Scientist: The binder covers a stretch of beta sheet and neighboring helices and loops on the ribosomal silencing factor RsfS.

The target is: MRDLAVAALEDAKGQDIQVIDLADRSSFADYMIIVSGTSTRQVKAMSDRLIDNVRAHGIRPLGVEGAREAEWILVDLADVVVHLMLPQTRAFYNLEKLWAAPPASRSLRA

The starting minibinder is: SSEDEEAAFEVILEAAKVYRSPNPSPEEIEEAIKAAEEEVKRLKASPKSYRVLIFILEPLIKELRKLLEEVKAAQ

The predicted pose of the binder on its target:
């Protein structure tokens, strides 16, 4: 699922695709993918293309939620969660900070 | 259902706004925590699964509680 979702987002010209390994921080998902679109139209188009691609591989999204006319679209692919966002929305919320914490004590040895 | 999703996103965005504020008051942080916790309860009580929205809200509440402690200690 992860590689399929990333390929679909790259094909849709998504920007700054980041994949976060959720490890033990989620009871239901293995990866979170965050991608930027340059406009609400591109965010919507990327979401539609992602959904079409996963459906073509026999996978039905468990949920698709959007906020404020596609400033942020969230696609639940079960083991992968995809956030499609405008850059200002992504920077403001900063999902990477909330979940991309490194293993403890790594920074203490740098 | 779309109204439920939009309400949840509004709570998330408002909480993030407080979290990113350069000088939030303890009262602002407490209100953001209360709103986010109430939203988690509302989403959990819904017949539709909102598991990803809850997954976003819960770490944000944790970060807001850390921020609240930092702001109180600076006063």

What is that surface like?

Colleague: Target Trp72 and Leu74 lie on the sheet, Phe92, Tyr93, Leu98 and Trp99 in helices, and Phe28 in a loop. Glu65, Arg68 and Asp76 add charge. Binder helices 1 and 3 lie across them. Every structure and outcome here is a computed prediction, with nothing measured in a lab.

Scientist: What does the binder mutation D4E do?

Colleague: The candidate ranks about the same. Neither acid at this helix 1 position makes lasting contact with the target, so the starting design stays.

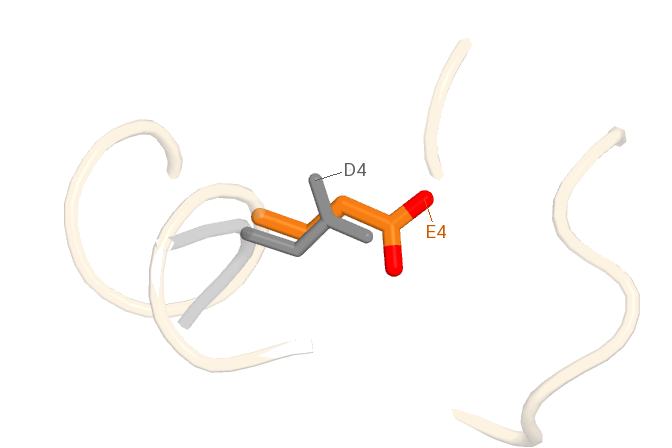
D4E has no target residue near enough to draw; close-ups show old side chains in gray, new ones in orange and target residues in blue. Only one of the repeated predictions is pictured each time, with dashes for its possible hydrogen bonds; only those that persist from model to model count as bonds in the text.

Scientist: And L13H+A16V, in helix 1?

Colleague: That is expected to be a much stronger binder. Leu13 only grazed target Arg68 and Phe92, whereas histidine rests against Phe92 and Tyr93. Val16 keeps alanine's contact with Tyr93 and adds Phe92. Fuller coverage of these aromatic rings probably helps, though the credit can't be divided. This becomes the parent sequence.

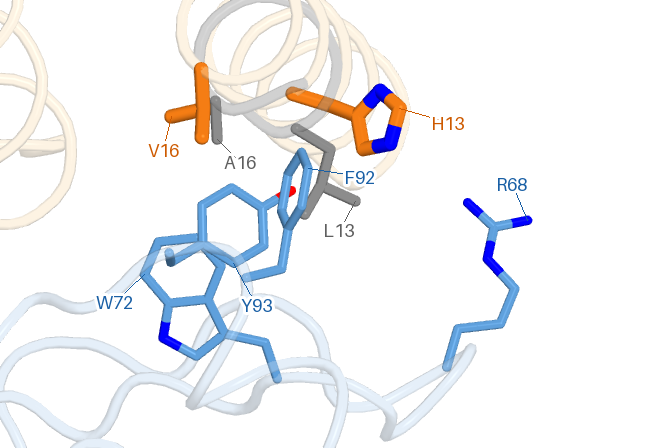
L13H+A16V beside target Arg68, Trp72, Phe92 and Tyr93.

Scientist: What about R20K+F55M?

Colleague: The calculation favors it. In helix 1, Lys20 lies against target Phe92, as arginine did, and hydrogen-bonds to its backbone. In helix 3, Met55 retains target Leu22, Phe28 and Trp99 but gives up Arg25, Ser26 and Met32. Either the hydrogen bond or methionine's flexible fit could be responsible. Both mutations join the parent sequence.

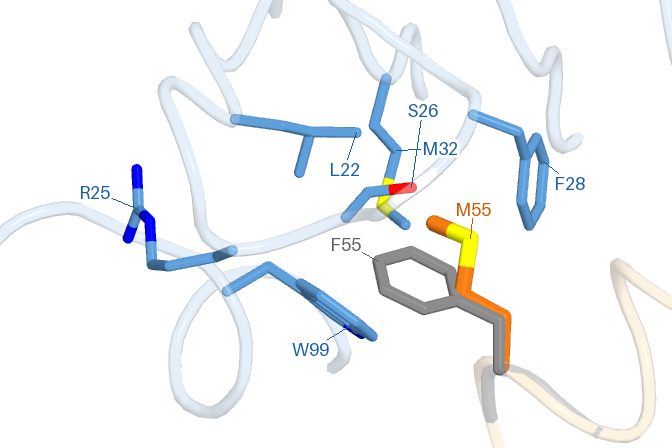
F55M among target Leu22, Arg25, Ser26, Phe28, Met32 and Trp99.

Scientist: How does S49E+R51T fare?

Colleague: It ranks far worse. Arg51, in helix 3, formed a salt bridge with target Asp76; threonine keeps only the contact with Phe28. Loop position 49 just brushes target Glu65 before and after. The lost bridge or the added negative charge might be at fault, and neither mutation is kept.

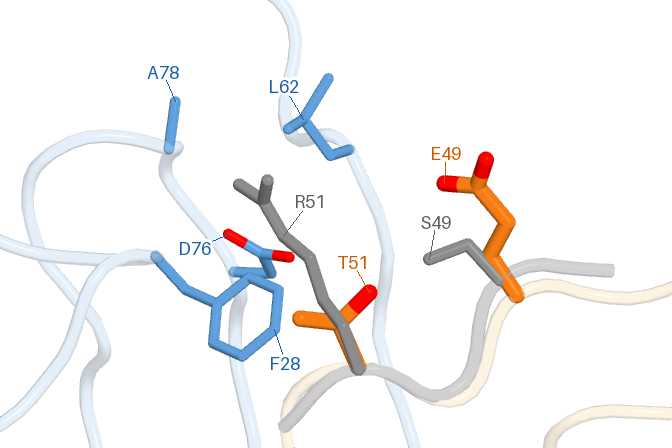
R51T and S49E with target Phe28, Leu62, Asp76 and Ala78.

Scientist: And E6Q+R51Y?

Colleague: The pair is predicted to be very damaging. Tyr51 touches target Phe28 and hydrogen-bonds to Asp76, but cannot form arginine's salt bridge. Gln6, in helix 1, loses glutamate's bridge to target Arg68, though it also removes a like charge near Glu69. The lost charge pairing may explain it. The parent sequence stands.

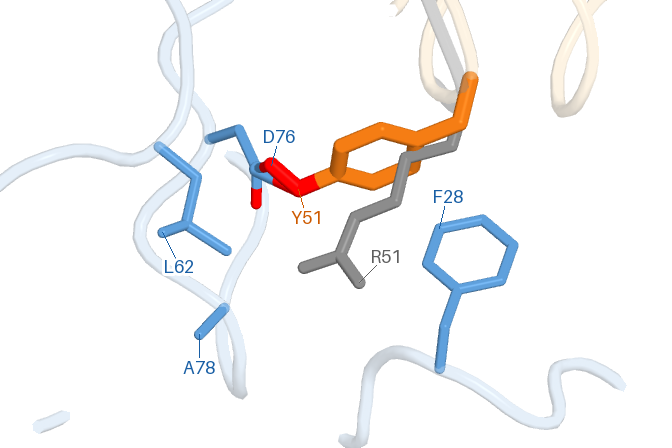
R51Y near target Phe28, Leu62, Asp76 and Ala78.

Scientist: What happens with S49E alone?

Colleague: It is strongly disfavored and dropped. Its own marginal contact with target Glu65 is unchanged, so direct contacts explain little. Repulsion is plausible, especially as binder Glu5 now also sits near Glu65. This means the earlier pair's result can't be pinned on R51T.

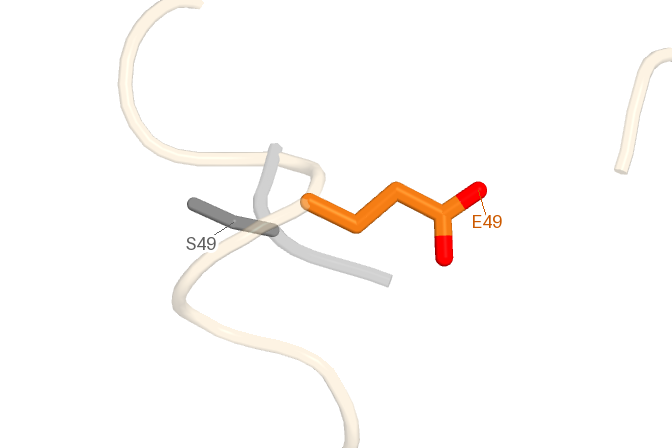
S49E, with no target residue close enough to draw.

Scientist: How about H13R+K17L?

Colleague: That is predicted to be tolerated, without gain. Arg13 largely loses histidine's contact with target Phe92 and Tyr93, while Leu17 settles against Phe92, which lysine only skimmed. These helix 1 changes may cancel. The parent sequence is unchanged.

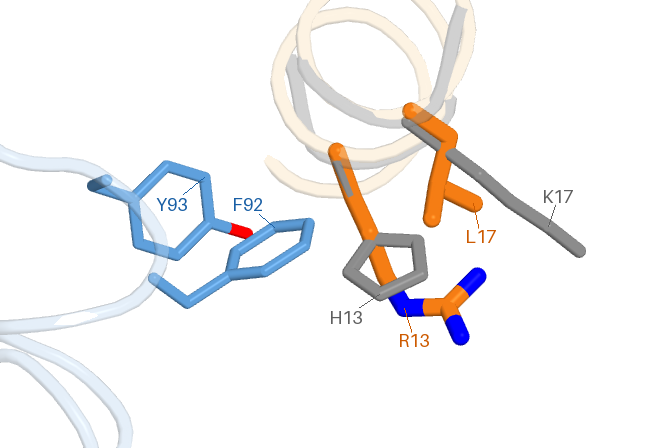
H13R+K17L facing target Phe92 and Tyr93.

Scientist: And R51K+L53I, in helix 3?

Colleague: A much weaker binder is expected. Lys51 preserves the salt bridge to target Asp76 and adds hydrogen bonds to the backbone of Phe28 and Ala78. Position 53, however, trades hydrophobic Leu74 for charged Glu65 as its target partner. That could be the cost, but neither mutation is isolated. Both are discarded.

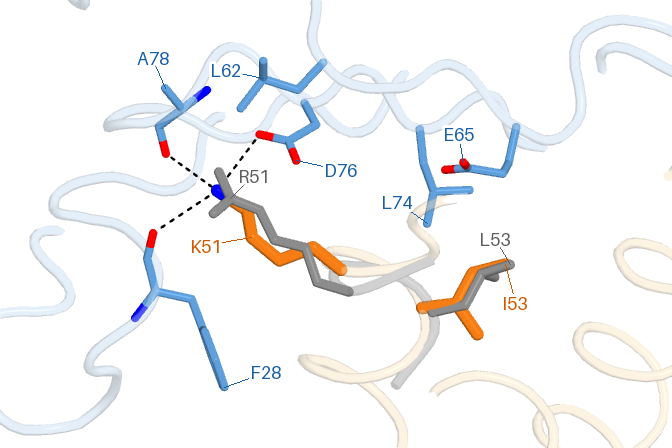
R51K+L53I with target Phe28, Leu62, Glu65, Leu74, Asp76 and Ala78.

Scientist: What does F9Y do in helix 1?

Colleague: It ranks worse, so Phe9 stays. Phenylalanine lies over target Glu65, Gly66, Trp72 and Leu74. Tyrosine gains hydrogen bonds to the backbone of Glu65 and Trp72 but loses Leu74. Hydrophobic contact with the sheet seems to be worth more here than those bonds.

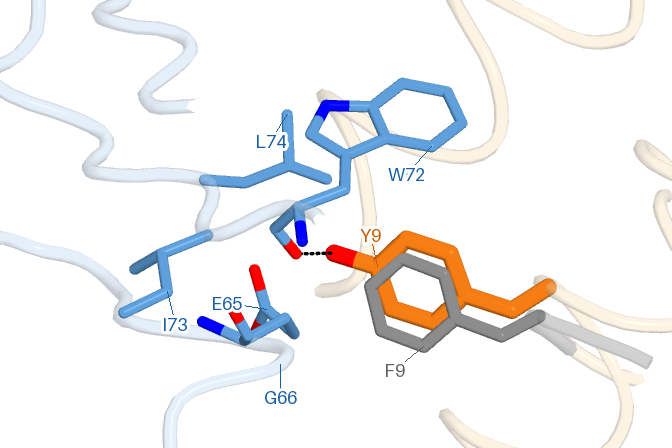
F9Y against target Glu65, Gly66, Trp72, Ile73 and Leu74.

Scientist: And F9L+M55V?

Colleague: The calculation strongly disfavors it. Of phenylalanine's target partners, Leu9 retains only Trp72. Val55 keeps Phe28 but no longer reaches Leu22 or Trp99, and binder Leu53 also leaves Leu74. The smaller side chains probably leave the interface underfilled. Neither carries forward.

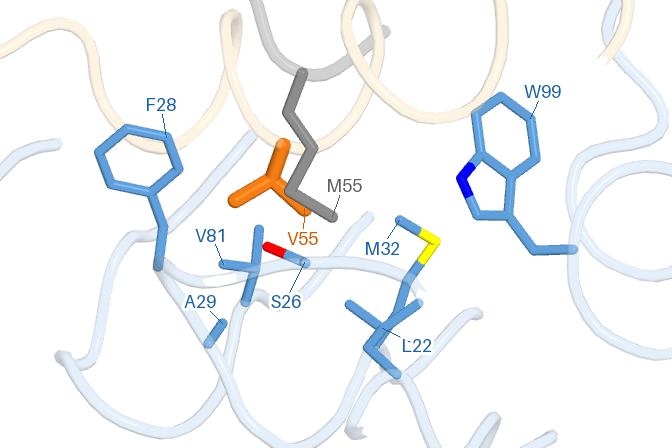
M55V amid target Leu22, Ser26, Phe28, Ala29, Met32, Val81 and Trp99.

Scientist: What about F9M+I56A?

Colleague: This candidate ranks far below the parent sequence and is set aside. Met9 holds target Gly66 and Trp72 but loses Glu65 and Leu74. In helix 3, Ile56 sat against Trp72, Leu74 and His83, while alanine merely grazes Leu98. Both positions let go of Leu74, again suggesting that the sheet needs covering.

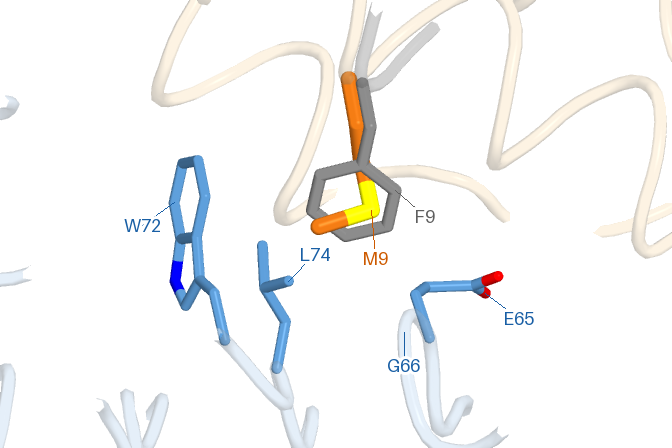
F9M beside target Glu65, Gly66, Trp72 and Leu74.

Scientist: And I56W?

Colleague: It is predicted to be severely damaging. Tryptophan keeps target Trp72 but swaps Leu74 and His83 for Tyr93, Leu95 and Leu98. Meanwhile binder His13 loses Tyr93, and Lys20 no longer nestles against Phe92. The large ring may disturb the seating of helix 1. Isoleucine stays.

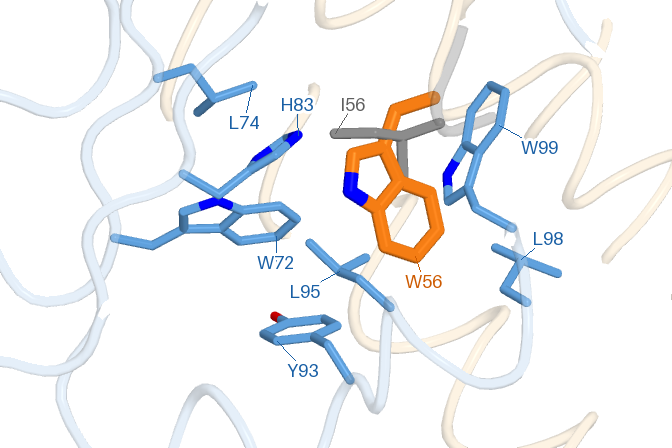
I56W among target Trp72, Leu74, His83, Tyr93, Leu95, Leu98 and Trp99.

Scientist: How does P59Q, in helix 3, compare?

Colleague: It is predicted to be advantageous. Proline touched target Trp99; glutamine keeps that, adds Leu98 and hydrogen-bonds to the Leu98 backbone. Binder Tyr19 also gains Leu98, and Lys17 gains Phe92. The added contacts likely help, and removing proline may steady the helix. This is the new parent sequence.

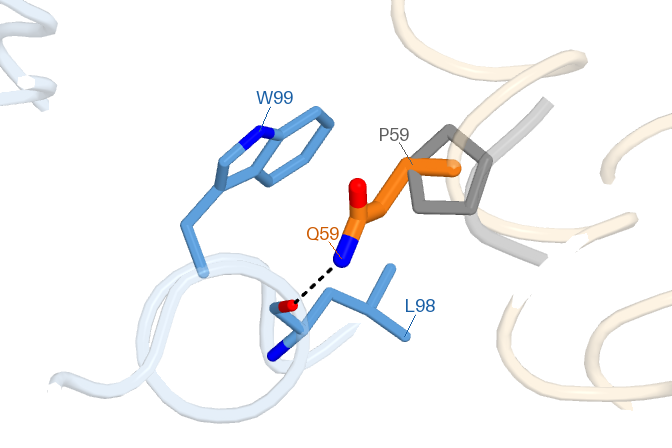
P59Q next to target Leu98 and Trp99.

Scientist: And E5V+M55K?

Colleague: That ranks much worse and isn't kept. In helix 1, Glu5 lay against target Glu65 and hydrogen-bonded to the Gly66 backbone; valine hardly reaches either. Lys55 keeps Phe28 but loses Trp99, placing a charge in hydrophobic surroundings. Either change could hurt.

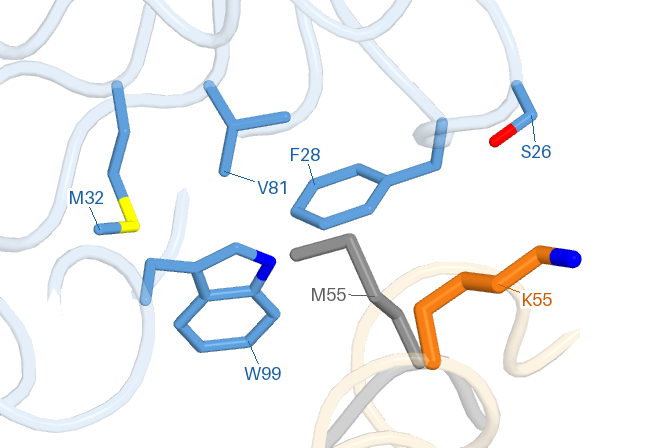
M55K with target Ser26, Phe28, Met32, Val81 and Trp99.

Scientist: What about R51F?

Colleague: It is expected to be a weaker binder, so arginine remains. Phenylalanine still touches target Phe28 but loses the salt bridge to Asp76 and a hydrogen bond to the Ala78 backbone. A purely nonpolar group seems insufficient here.

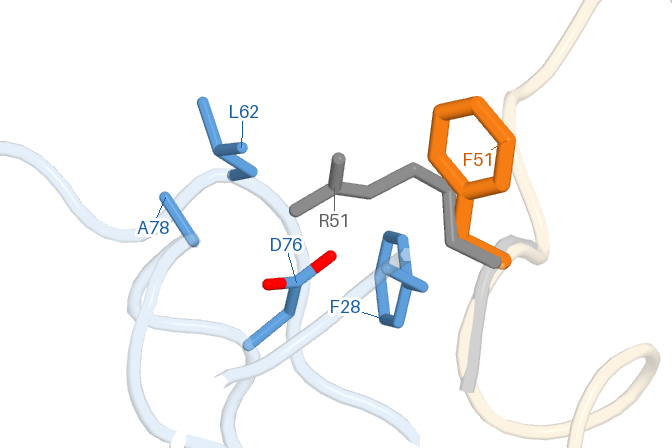
R51F near target Phe28, Leu62, Asp76 and Ala78.

Scientist: And V16T+R51Q?

Colleague: The ranking is essentially unchanged, and the parent sequence stays. Thr16, shaped like valine, keeps target Phe92 and Tyr93. Gln51 keeps Phe28, loses the bond to Ala78 and replaces the Asp76 salt bridge with a hydrogen bond. A positive charge at 51 therefore looks dispensable, at least in this pairing.

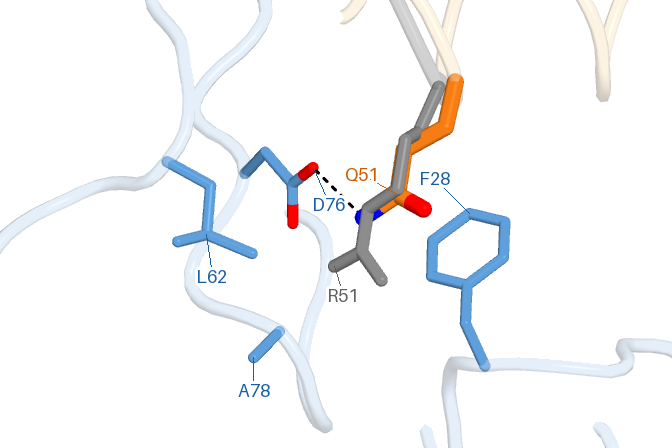
R51Q with target Phe28, Leu62, Asp76 and Ala78.

Scientist: Which design is best overall?

Colleague: The one carrying L13H+A16V+R20K+F55M+P59Q. It ranks far better than the start, and its interface is predicted with confidence.

Its sequence is: SSEDEEAAFEVIHEAVKVYKSPNPSPEEIEEAIKAAEEEVKRLKASPKSYRVLIMILEQLIKELRKLLEEVKAAQ

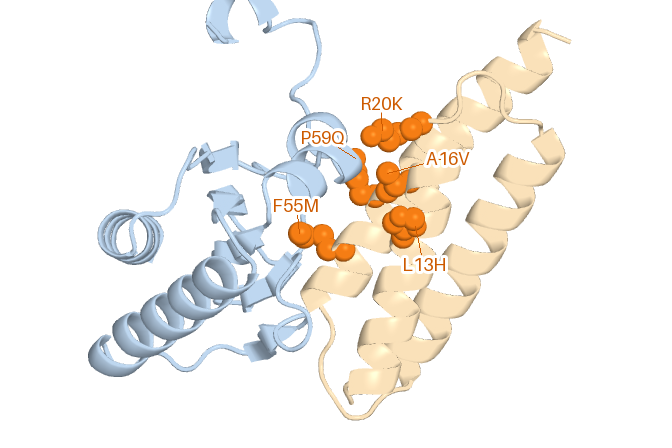
The whole final complex, with the target pale blue, the binder pale orange and side chains that differ from the start as orange spheres.

Scientist: So what does this target want from a binder?

Colleague: The predictions favor hydrophobic coverage of target Trp72 and Leu74 by binder Phe9 and Ile56, with Leu53 alongside. Target Phe92 and Tyr93 suit His13, a beta-branched residue at 16 and Lys20. Binder Met55 spans Phe28 and Trp99, while Gln59 hydrogen-bonds to the Leu98 backbone. Position 51 appears to suit arginine or glutamine reaching Asp76, and Glu6 pairs with target Arg68.

They disfavor glutamate at 49, tyrosine at 9, tryptophan at 56 and phenylalanine at 51. Smaller side chains at 9 and 56, and valine or lysine at 55, also look risky, though those appear only in paired mutations.